The target is heat-shock protein HslJ from Psychromonas, or possibly one domain of it: MKLAPLVVLSLSTLLFACSNESNVNTETTMQVVELQDLQKEWQLVSIDNSDITVPSSLSVDDQTKANGNLACNNFFGNLELQENKLRIDKMGSTRKMCEPEVNSVEMTVSSTLSTWSDVKIIDQTLTLTGEKHTLVYSIK

The starting binder is a nanobody, numbered sequentially along its chain: QVQLVESGGGLVQAGGSLRLSCAASGFTISDVFVYWYRQAPGKEREWVAAILWVKNFTEYADSVKGRFTISRDNAKNTVYLQMNSLKPEDTAVYYCYVTIDGDYWGQGTQVTVSA

In silico complex, binder last:
């Protein structure tokens, strides 16, 4: 006399695969760059993924003053940090003329630093993403 | 109101010396670059020297390096240009300049170097 085998097809595992979350994925935890993270001596290593052979530097002190060498000239200014954007305000420099390659690097560095850039620090690497150029610095 | 007043120009023989002064008012010279520029007759204005006190930055145009010295006196809010071993080519009107919230020039002081 009849035995119906109860086929418990628990195939519910396939439904959970479809609910795989992408919800993490609209908003990852943003790293907030703090002023003390910037208060180091930085050396320029690339512009727009091209290695730089011309020395260029950026230092930030404990009073939010920035200084260094753009490539040819020394500079000084006030560092501003707002919502992971960085610029150097009231930036002044010496006015020496150097070789064309050096002056070209200086113009790019100067224009990028004097306007707002997105700022990111990963593994002692500082990346400034400006409107036209991306500067990458490493700790000296 | 930002003002710059140059003084100390004059007529000097080649090989002589002059000291120019730039008296500043309406701002403190300590944390901005202060520049000297010059303009010879029929030429464009050219940069001569710059100073920033906070970082002890000084720089000179190649044509004056080793002969000119820029300095300052914070108590008098004044920048100086000591010009030694003057040449006829140094004949120009000398201007003090700053950029703060705009460009500010002094009236200039005439330097004339006779052969």
């Amino acid at each position: 006399m009849k035995l119906a085998p109860l086929v418990v097809l628990s195939l519910s595992t396939l439904l959970f695969a479809c609910s795989n979350e992408s919800n993490v994925n609209t908003e990852t935890t943003m790293q907030v760059v703090e002023l003390q993270d910037l208060q180091k001596e930085w050396q320029l290593v690339s512009i727009d993924n091209s290695d730089i052979t011309v020395p260029s530097s950026l230092s930030v002190d404990d009073q939010t003053k920035a200084n260094g060498n753009l490539a040819c000239n020394n500079f000084f200014g006030n560092l501003e940090l707002q919502e992971n954007k960085l610029r150097i305000d009231k930036m002044g420099s010496t006015r020496k003329m150097c070789e064309p390659e050096v002056n070209s690097v200086e113009m790019t560095v100067s224009s990028t630093l004097s306007t707002w850039s997105d700022v990111k620090i990963i593994d002692q690497t500082l990346t400034l993403t400006g409107e036209k150029h991306t500067l990458v610095y490493s700790i000296k | 109101q930002v003002q710059l007043v140059e003084s100390g120009g004059g007529l000097v023989q080649a090989g002589g010396s002059l000291r120019l002064s730039c008296a500043a008012s309406g701002f403190t010279i300590s944390d901005v670059f202060v520049y000297w520029y010059r303009q010879a007759p029929g030429k464009e204005r050219e940069w001569v020297a710059a100073i920033l006190w906070v970082k002890n930055f000084t720089e000179y145009a190649d044509s004056v390096k080793g002969r000119f010295t820029i300095s300052r006196d914070n108590a008098k809010n004044t920048v100086y240009l000591q010009m030694n071993s003057l040449k006829p080519e140094d004949t120009a009107v000398y201007y003090c300049y700053v950029t703060i919230d705009g460009d500010y020039w002094g009236q200039g002081t005439q330097v004339t170097v006779s052969a």

All structures and binding changes described here are computational predictions, not experimental observations.

## Positions 54 and 99

What happens when the binder's Val54, in CDR2, is mutated to Tyr and its Thr99, in CDR3, to Glu?

The candidate ranks better than the starting nanobody and becomes the working design. The start has no reliable placement on the target. Now Tyr54 hydrogen-bonds to the target's Asp61 and rests against its Lys65, while Glu99 forms a salt bridge with the target's Arg95. Both pairings make chemical sense, but the mutations arrive together, so neither can take the credit alone.

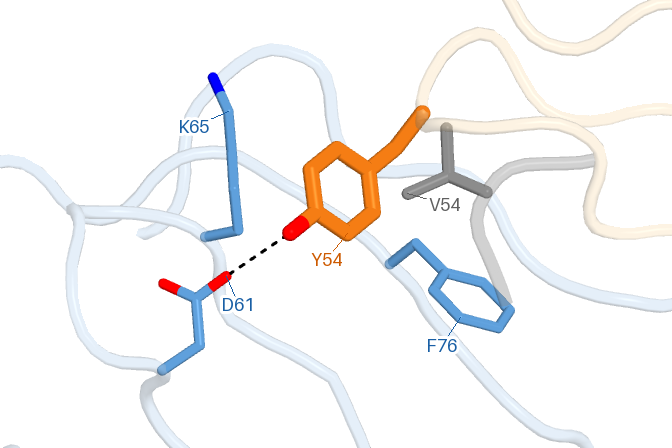
Val54 to Tyr beside target Asp61, Lys65 and Phe76, with the old side chain in gray, the new one in orange and target residues in blue. Throughout, dashed lines are the polar contacts of just the one model drawn; a bond that most other predictions lack is treated as absent in the text.

## An acid at 54

How does the binder fare with Tyr54 changed to Glu?

Predicted affinity decreases, and Tyr54 stays. With the tyrosine's contacts to target Asp61 and Lys65 removed, the binder has no dependable docking position. Glutamate lacks the ring and would bring a negative charge toward Asp61, either of which could explain the loss.

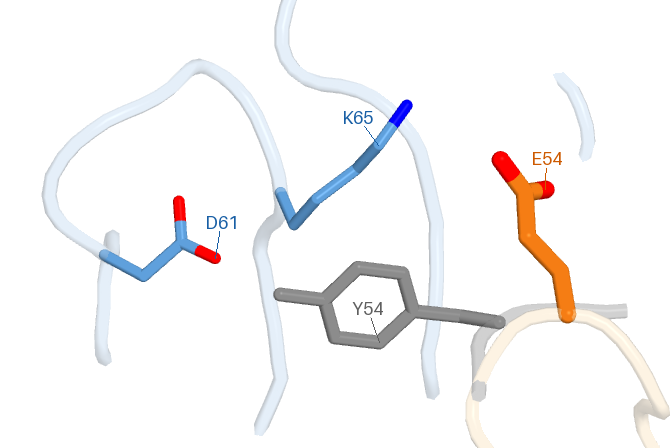
Tyr54 to Glu, laid onto the earlier design's pose, with target Asp61 and Lys65.

## Positions 31 and 52

What comes of mutating Asp31 to Asn in CDR1 together with Leu52 to Ile in CDR2?

The candidate ranks about the same, so neither mutation is kept. Residue 31 only grazes the target's Lys90, charged or not, and Ile52 lies against the target's Phe76 as leucine does. These similar side chains appear to do the same jobs.

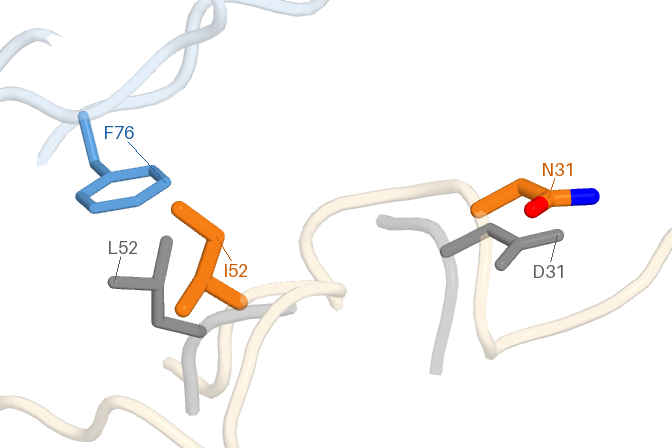
Leu52 to Ile and Asp31 to Asn, with target Phe76.

## Positions 33 and 35

What if CDR1 takes both Phe33 to Ile and Tyr35 to Ser?

This is a far poorer predicted binder, and it is set aside. In the working design, Phe33 covers the target's Phe76, Gly92 and Ser93, while Tyr35 hydrogen-bonds to the backbone of target Ser93 and to Arg95, which it also leans on. The candidate cannot be placed with confidence. Smaller side chains probably leave this surface uncovered, though their separate effects are unknown.

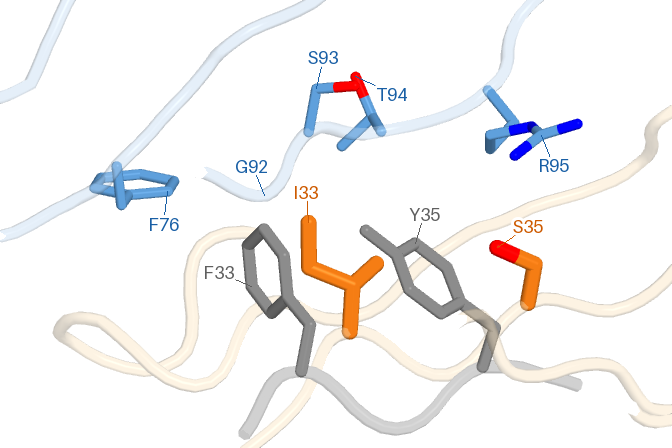
Phe33 to Ile and Tyr35 to Ser, with target Phe76 and Gly92 through Arg95.

## Positions 55 and 57

How do Lys55 to Leu and Phe57 to Tyr, both in CDR2, affect the binder?

Predicted affinity increases greatly, and both mutations enter the working design. Lys55 has no lasting contact, whereas Leu55 sits against the target's Asn67 and Phe76, whose ring suits a nonpolar neighbor. Residue 57 moves from target Phe76 to Asn74.

The whole binder also shifts. Its Asp31 gains a salt bridge with target Lys65, and its Phe33 reaches target Thr94 as its Trp47 leaves that residue. This comparison alone cannot divide the gain between the mutations.

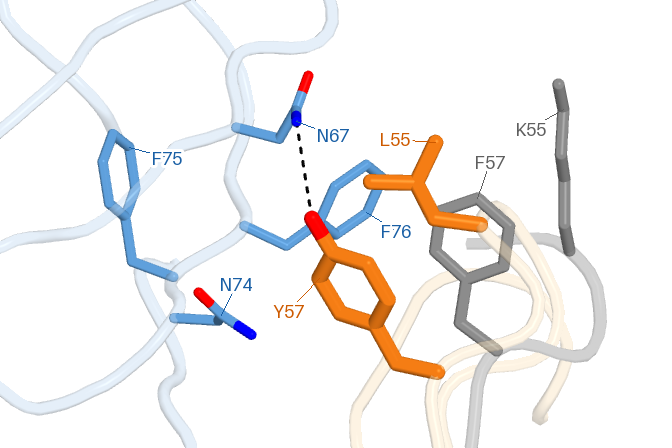
Phe57 to Tyr and Lys55 to Leu, with target Asn67, Asn74, Phe75 and Phe76.

## The hydroxyl at 54

What does the binder mutation Tyr54 to Phe do?

It ranks far worse, so tyrosine remains. Tyr54 by now hydrogen-bonds to the target's Asp61 and Gln63 and lies against its Lys65 and Phe76. Phe54 holds none of these contacts, although only the hydroxyl is missing, which suggests that hydrogen bonding positions the ring.

Elsewhere, binder Leu55 loses target Asn67, and the binder's own Lys65 approaches the like-charged target Lys96. New contacts from binder Trp47 to target Thr94 and from binder Tyr57 to target Phe76 evidently do not compensate.

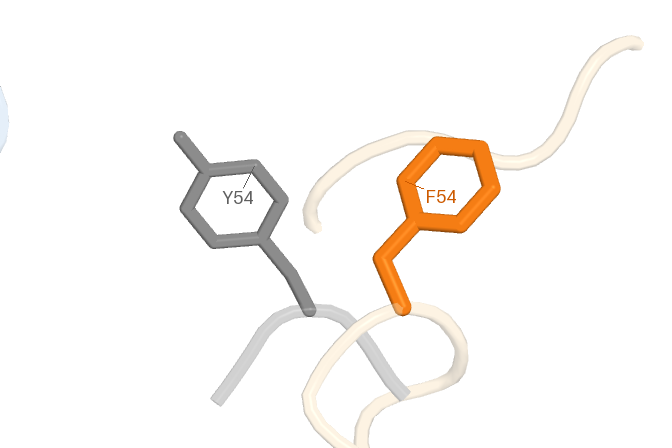
Tyr54 to Phe, with the old binder laid onto the new pose.

## Positions 54 and 103

Where does a candidate with Tyr54 to Ile and, in CDR3, Asp103 to Glu rank?

It ranks much lower and is dropped. No convincing complex emerges. Binder Asp103 has no stable contact to lose, while isoleucine cannot reproduce the tyrosine's hydrogen bonds to target Asp61 and Gln63. Position 54 is therefore the likelier cause, though it is not isolated here.

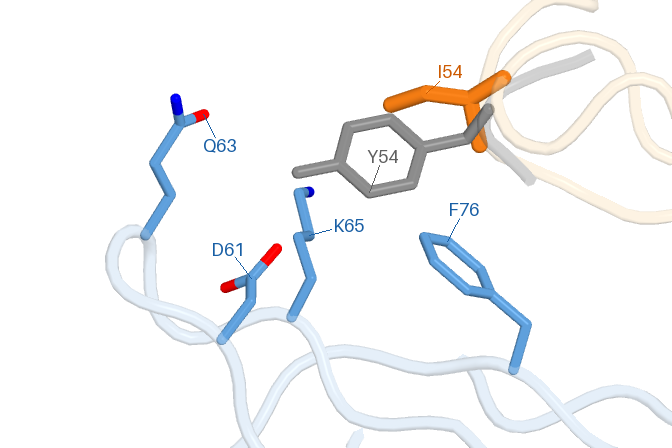
Tyr54 to Ile, with target Asp61, Gln63, Lys65 and Phe76.

## Leucine at 33

What follows from changing only the binder's Phe33 to Leu?

Predicted affinity is much lower, and Phe33 is retained. Its ring lies along the target's loop at Gly92, Ser93 and Thr94, and with leucine the binder's placement becomes uncertain. Glycine leaves the backbone accessible to a flat ring, and a branched side chain probably fits that surface poorly despite being hydrophobic.

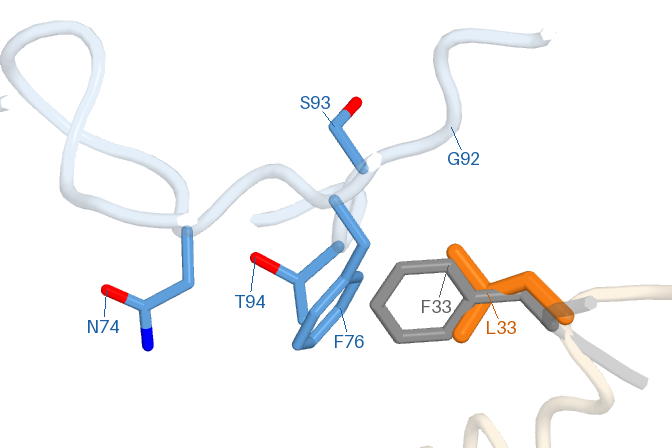
Phe33 to Leu, with target Asn74, Phe76, Gly92, Ser93 and Thr94.

## Lysine at 55

What is the effect of Leu55 to Lys, which restores the binder's original residue?

The result is a far poorer predicted binder, so Leu55 stays. Lysine gives up the contacts with target Asn67 and Phe76, and the binder shifts. Its Asp31 loses the salt bridge to target Lys65, its Trp47 replaces Phe33 at target Thr94, its Tyr57 moves from target Asn74 to Phe76, and its Trp53 meets target Gly77. Because Tyr57 is still present, this candidate shows that the earlier joint gain depends on Leu55.

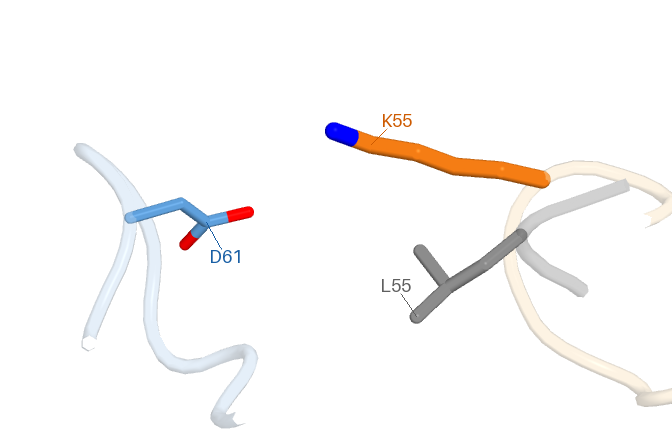
Leu55 to Lys, with the old binder laid onto the new pose and target Asp61 drawn.

## Isoleucine at 57

How does the binder respond to Tyr57 to Ile?

Predicted affinity is higher, and Ile57 joins the working design. Tyr57 rests on the target's Asn74, whereas isoleucine only brushes Asn74 and Thr94. An aromatic ring is apparently unnecessary here, but these lighter contacts do not explain the gain.

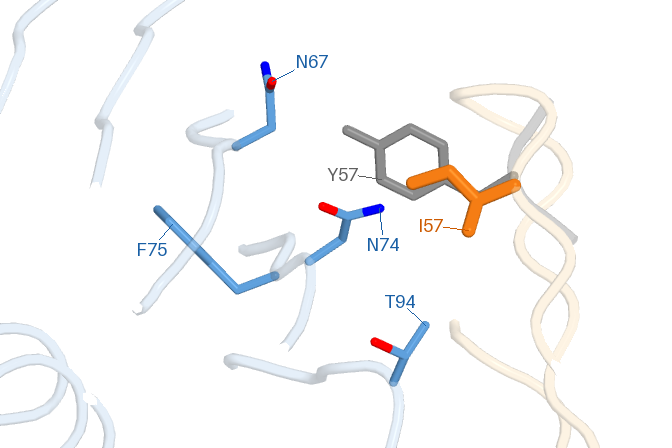
Tyr57 to Ile, with target Asn67, Asn74, Phe75 and Thr94.

## Glutamine at 55

What about mutating the binder's Leu55 to Gln, which is polar but uncharged?

The candidate ranks far lower, and leucine is kept. Gln55 fails to hold the leucine's contacts with target Asn67 and Phe76. As the binder moves, its Tyr54 loses target Asp61 and Phe76, although its Phe33, Tyr37 and Trp47 settle against target Phe76, Arg95 and Thr94, respectively. Since glutamine and lysine both fare badly, the position seems to need a nonpolar side chain and not merely a neutral one.

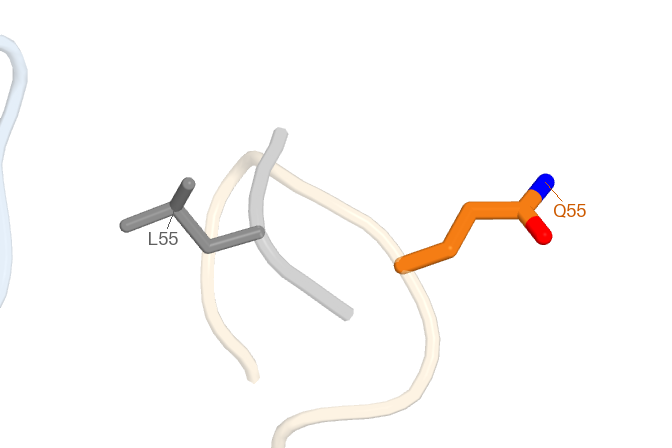
Leu55 to Gln, with the old binder laid onto the new pose.

## Positions 33 and 57

What happens when the binder combines Phe33 to Leu with Ile57 to Val?

Predicted affinity decreases sharply, and neither mutation is carried forward. In the working design, Phe33 spans target Phe75 and Gly92 through Thr94, while Ile57 merely skims the surface. The candidate has no trustworthy binding geometry. Leucine at 33 has already had this effect alone, so it is the probable cause, and little can be learned about valine.

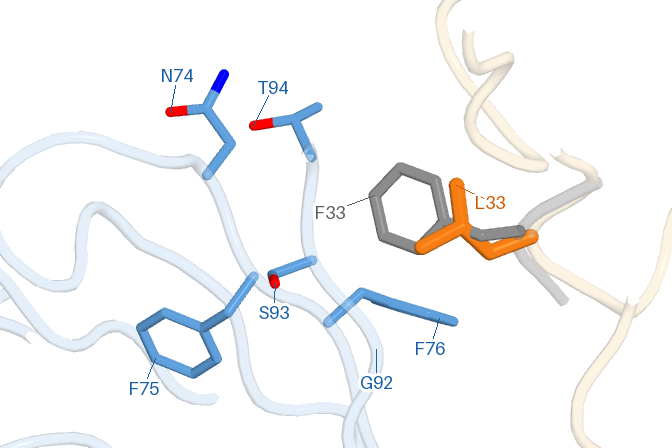
Phe33 to Leu, laid onto the earlier design's pose, with target Asn74 through Phe76 and Gly92 through Thr94.

## Glutamine at 35

How does Tyr35 to Gln, in CDR1, compare with the working design?

Predicted affinity is essentially unchanged, and the mutation is not adopted. Glutamine preserves the hydrogen bond to the backbone of target Ser93 but not the tyrosine's contacts with Arg95. Binder Tyr37 now leans on that arginine instead of hydrogen-bonding to it, binder Phe33 gains target Asn74 and Phe76, and binder Glu59 loses its packing against target Lys96. The gains and losses may roughly cancel.

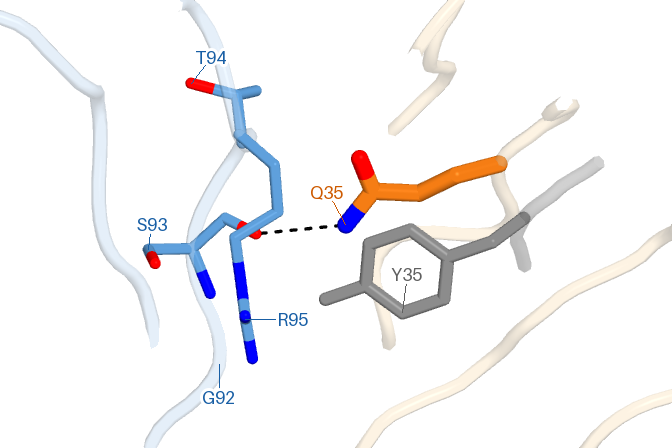
Tyr35 to Gln, with target Gly92, Ser93, Thr94 and Arg95.

## Glycine at 33

What does Phe33 to Gly do to the binder's ranking?

The candidate ranks far worse and is discarded. Glycine has no side chain to cover target Phe75, Gly92, Ser93 and Thr94, and the binder finds no well-defined position. A gap in the interface is the likely reason, perhaps compounded by a more flexible backbone.

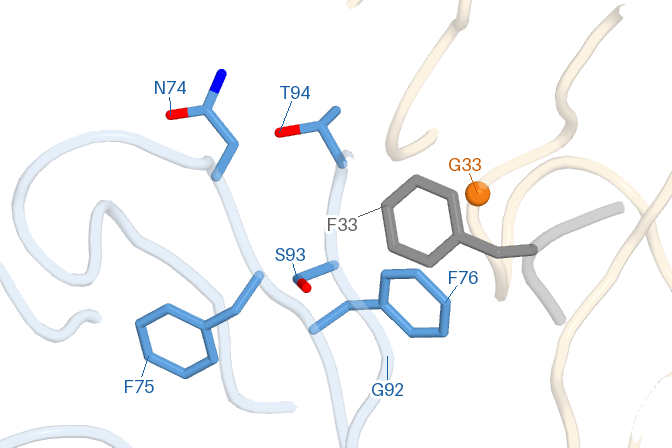
Phe33 to Gly, with target Asn74 through Phe76 and Gly92 through Thr94.

## Positions 35 and 54

What results from pairing the binder mutations Tyr35 to Leu and Tyr54 to Ile?

Predicted affinity is far lower, leaving the working design as it is. Neither new side chain can hydrogen-bond as Tyr35 does to target Ser93 and Arg95, or as Tyr54 does to target Asp61 and Gln63, and the modelled complex is unreliable. The other replacements of Tyr54 suggest that its loss could suffice, so leucine at 35 cannot be judged separately.

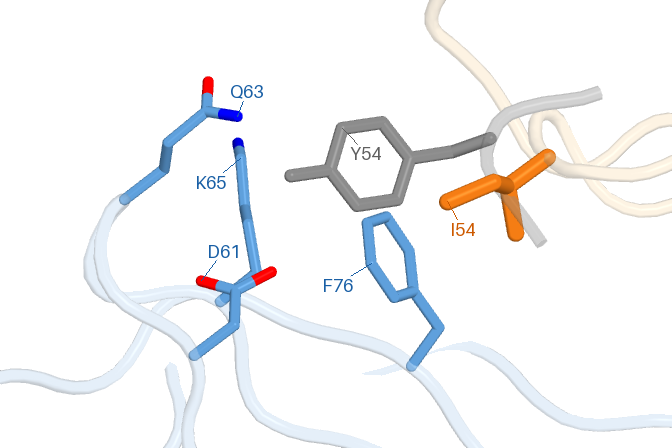
Tyr54 to Ile, laid onto the earlier design's pose, with target Asp61, Gln63, Lys65 and Phe76.

## Leucine at 33 alongside Ile57

How does Phe33 to Leu fare when the binder keeps Ile57?

It makes a much poorer predicted binder, and Phe33 stays. Without the ring over target Phe75 and Gly92 through Thr94, the docking is again uncertain. Valine at 57 is thus not needed for the loss, and the preference for phenylalanine holds with either Tyr57 or Ile57.

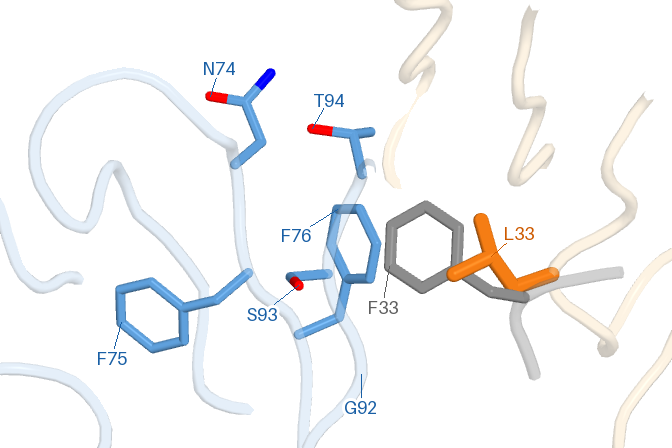
Phe33 to Leu, with target Asn74, Phe75, Phe76, Gly92, Ser93 and Thr94.

## Histidine at 35

What changes when the binder's Tyr35 is mutated to His?

The candidate ranks higher and becomes the working design. Tyrosine hydrogen-bonds to the backbone of target Ser93 and to Arg95, whereas histidine makes only glancing contact with Ser93, Thr94 and Arg95. Binder Trp47 gains contact with target Thr94, and binder Tyr54 loses its hydrogen bond to target Gln63. The smaller ring may let the target's loop settle against Trp47, but the contacts do not clearly account for the gain.

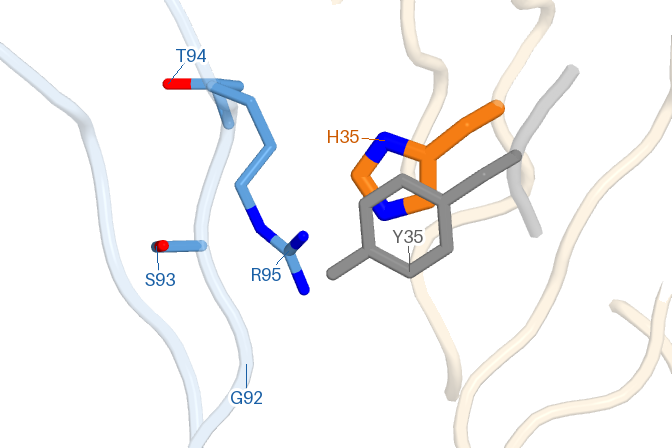
Tyr35 to His, with target Gly92, Ser93, Thr94 and Arg95.

## What the predictions favor

The best design overall carries Tyr35 to His, Val54 to Tyr, Lys55 to Leu, Phe57 to Ile and Thr99 to Glu, and ranks far better than the start, with a confidently modelled interface: QVQLVESGGGLVQAGGSLRLSCAASGFTISDVFVHWYRQAPGKEREWVAAILWYLNITEYADSVKGRFTISRDNAKNTVYLQMNSLKPEDTAVYYCYVEIDGDYWGQGTQVTVSA

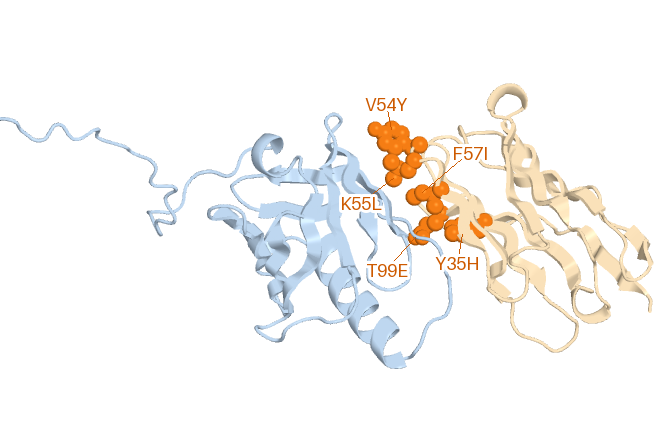
The whole final complex, with the target in pale blue, the binder in pale orange and side chains that differ from the start as orange spheres.

What does this target want from a binder?

The predictions most clearly favor a flat aromatic ring at binder position 33, over target Phe75 and Gly92 through Thr94; tyrosine at 54, with its hydroxyl reaching target Asp61; and nonpolar leucine at 55, against target Asn67 and Phe76. Binder Leu52 and Tyr54 complete the cluster around Phe76.

The target's basic loop residues find acidic partners, Arg95 in binder Glu99 and Lys96 in binder Glu59. The binder's framework adds a hydrogen bond from Tyr37 to Arg95 and lays Trp47 along the same loop. None of these binder residues is tested alone.

Positions 35 and 57 are more tolerant, with histidine and isoleucine preferred despite their light contacts. The changes to avoid, according to the predictions, are an aliphatic residue or glycine at 33, loss of the tyrosine at 54 or even just its hydroxyl, and a polar or charged side chain at 55.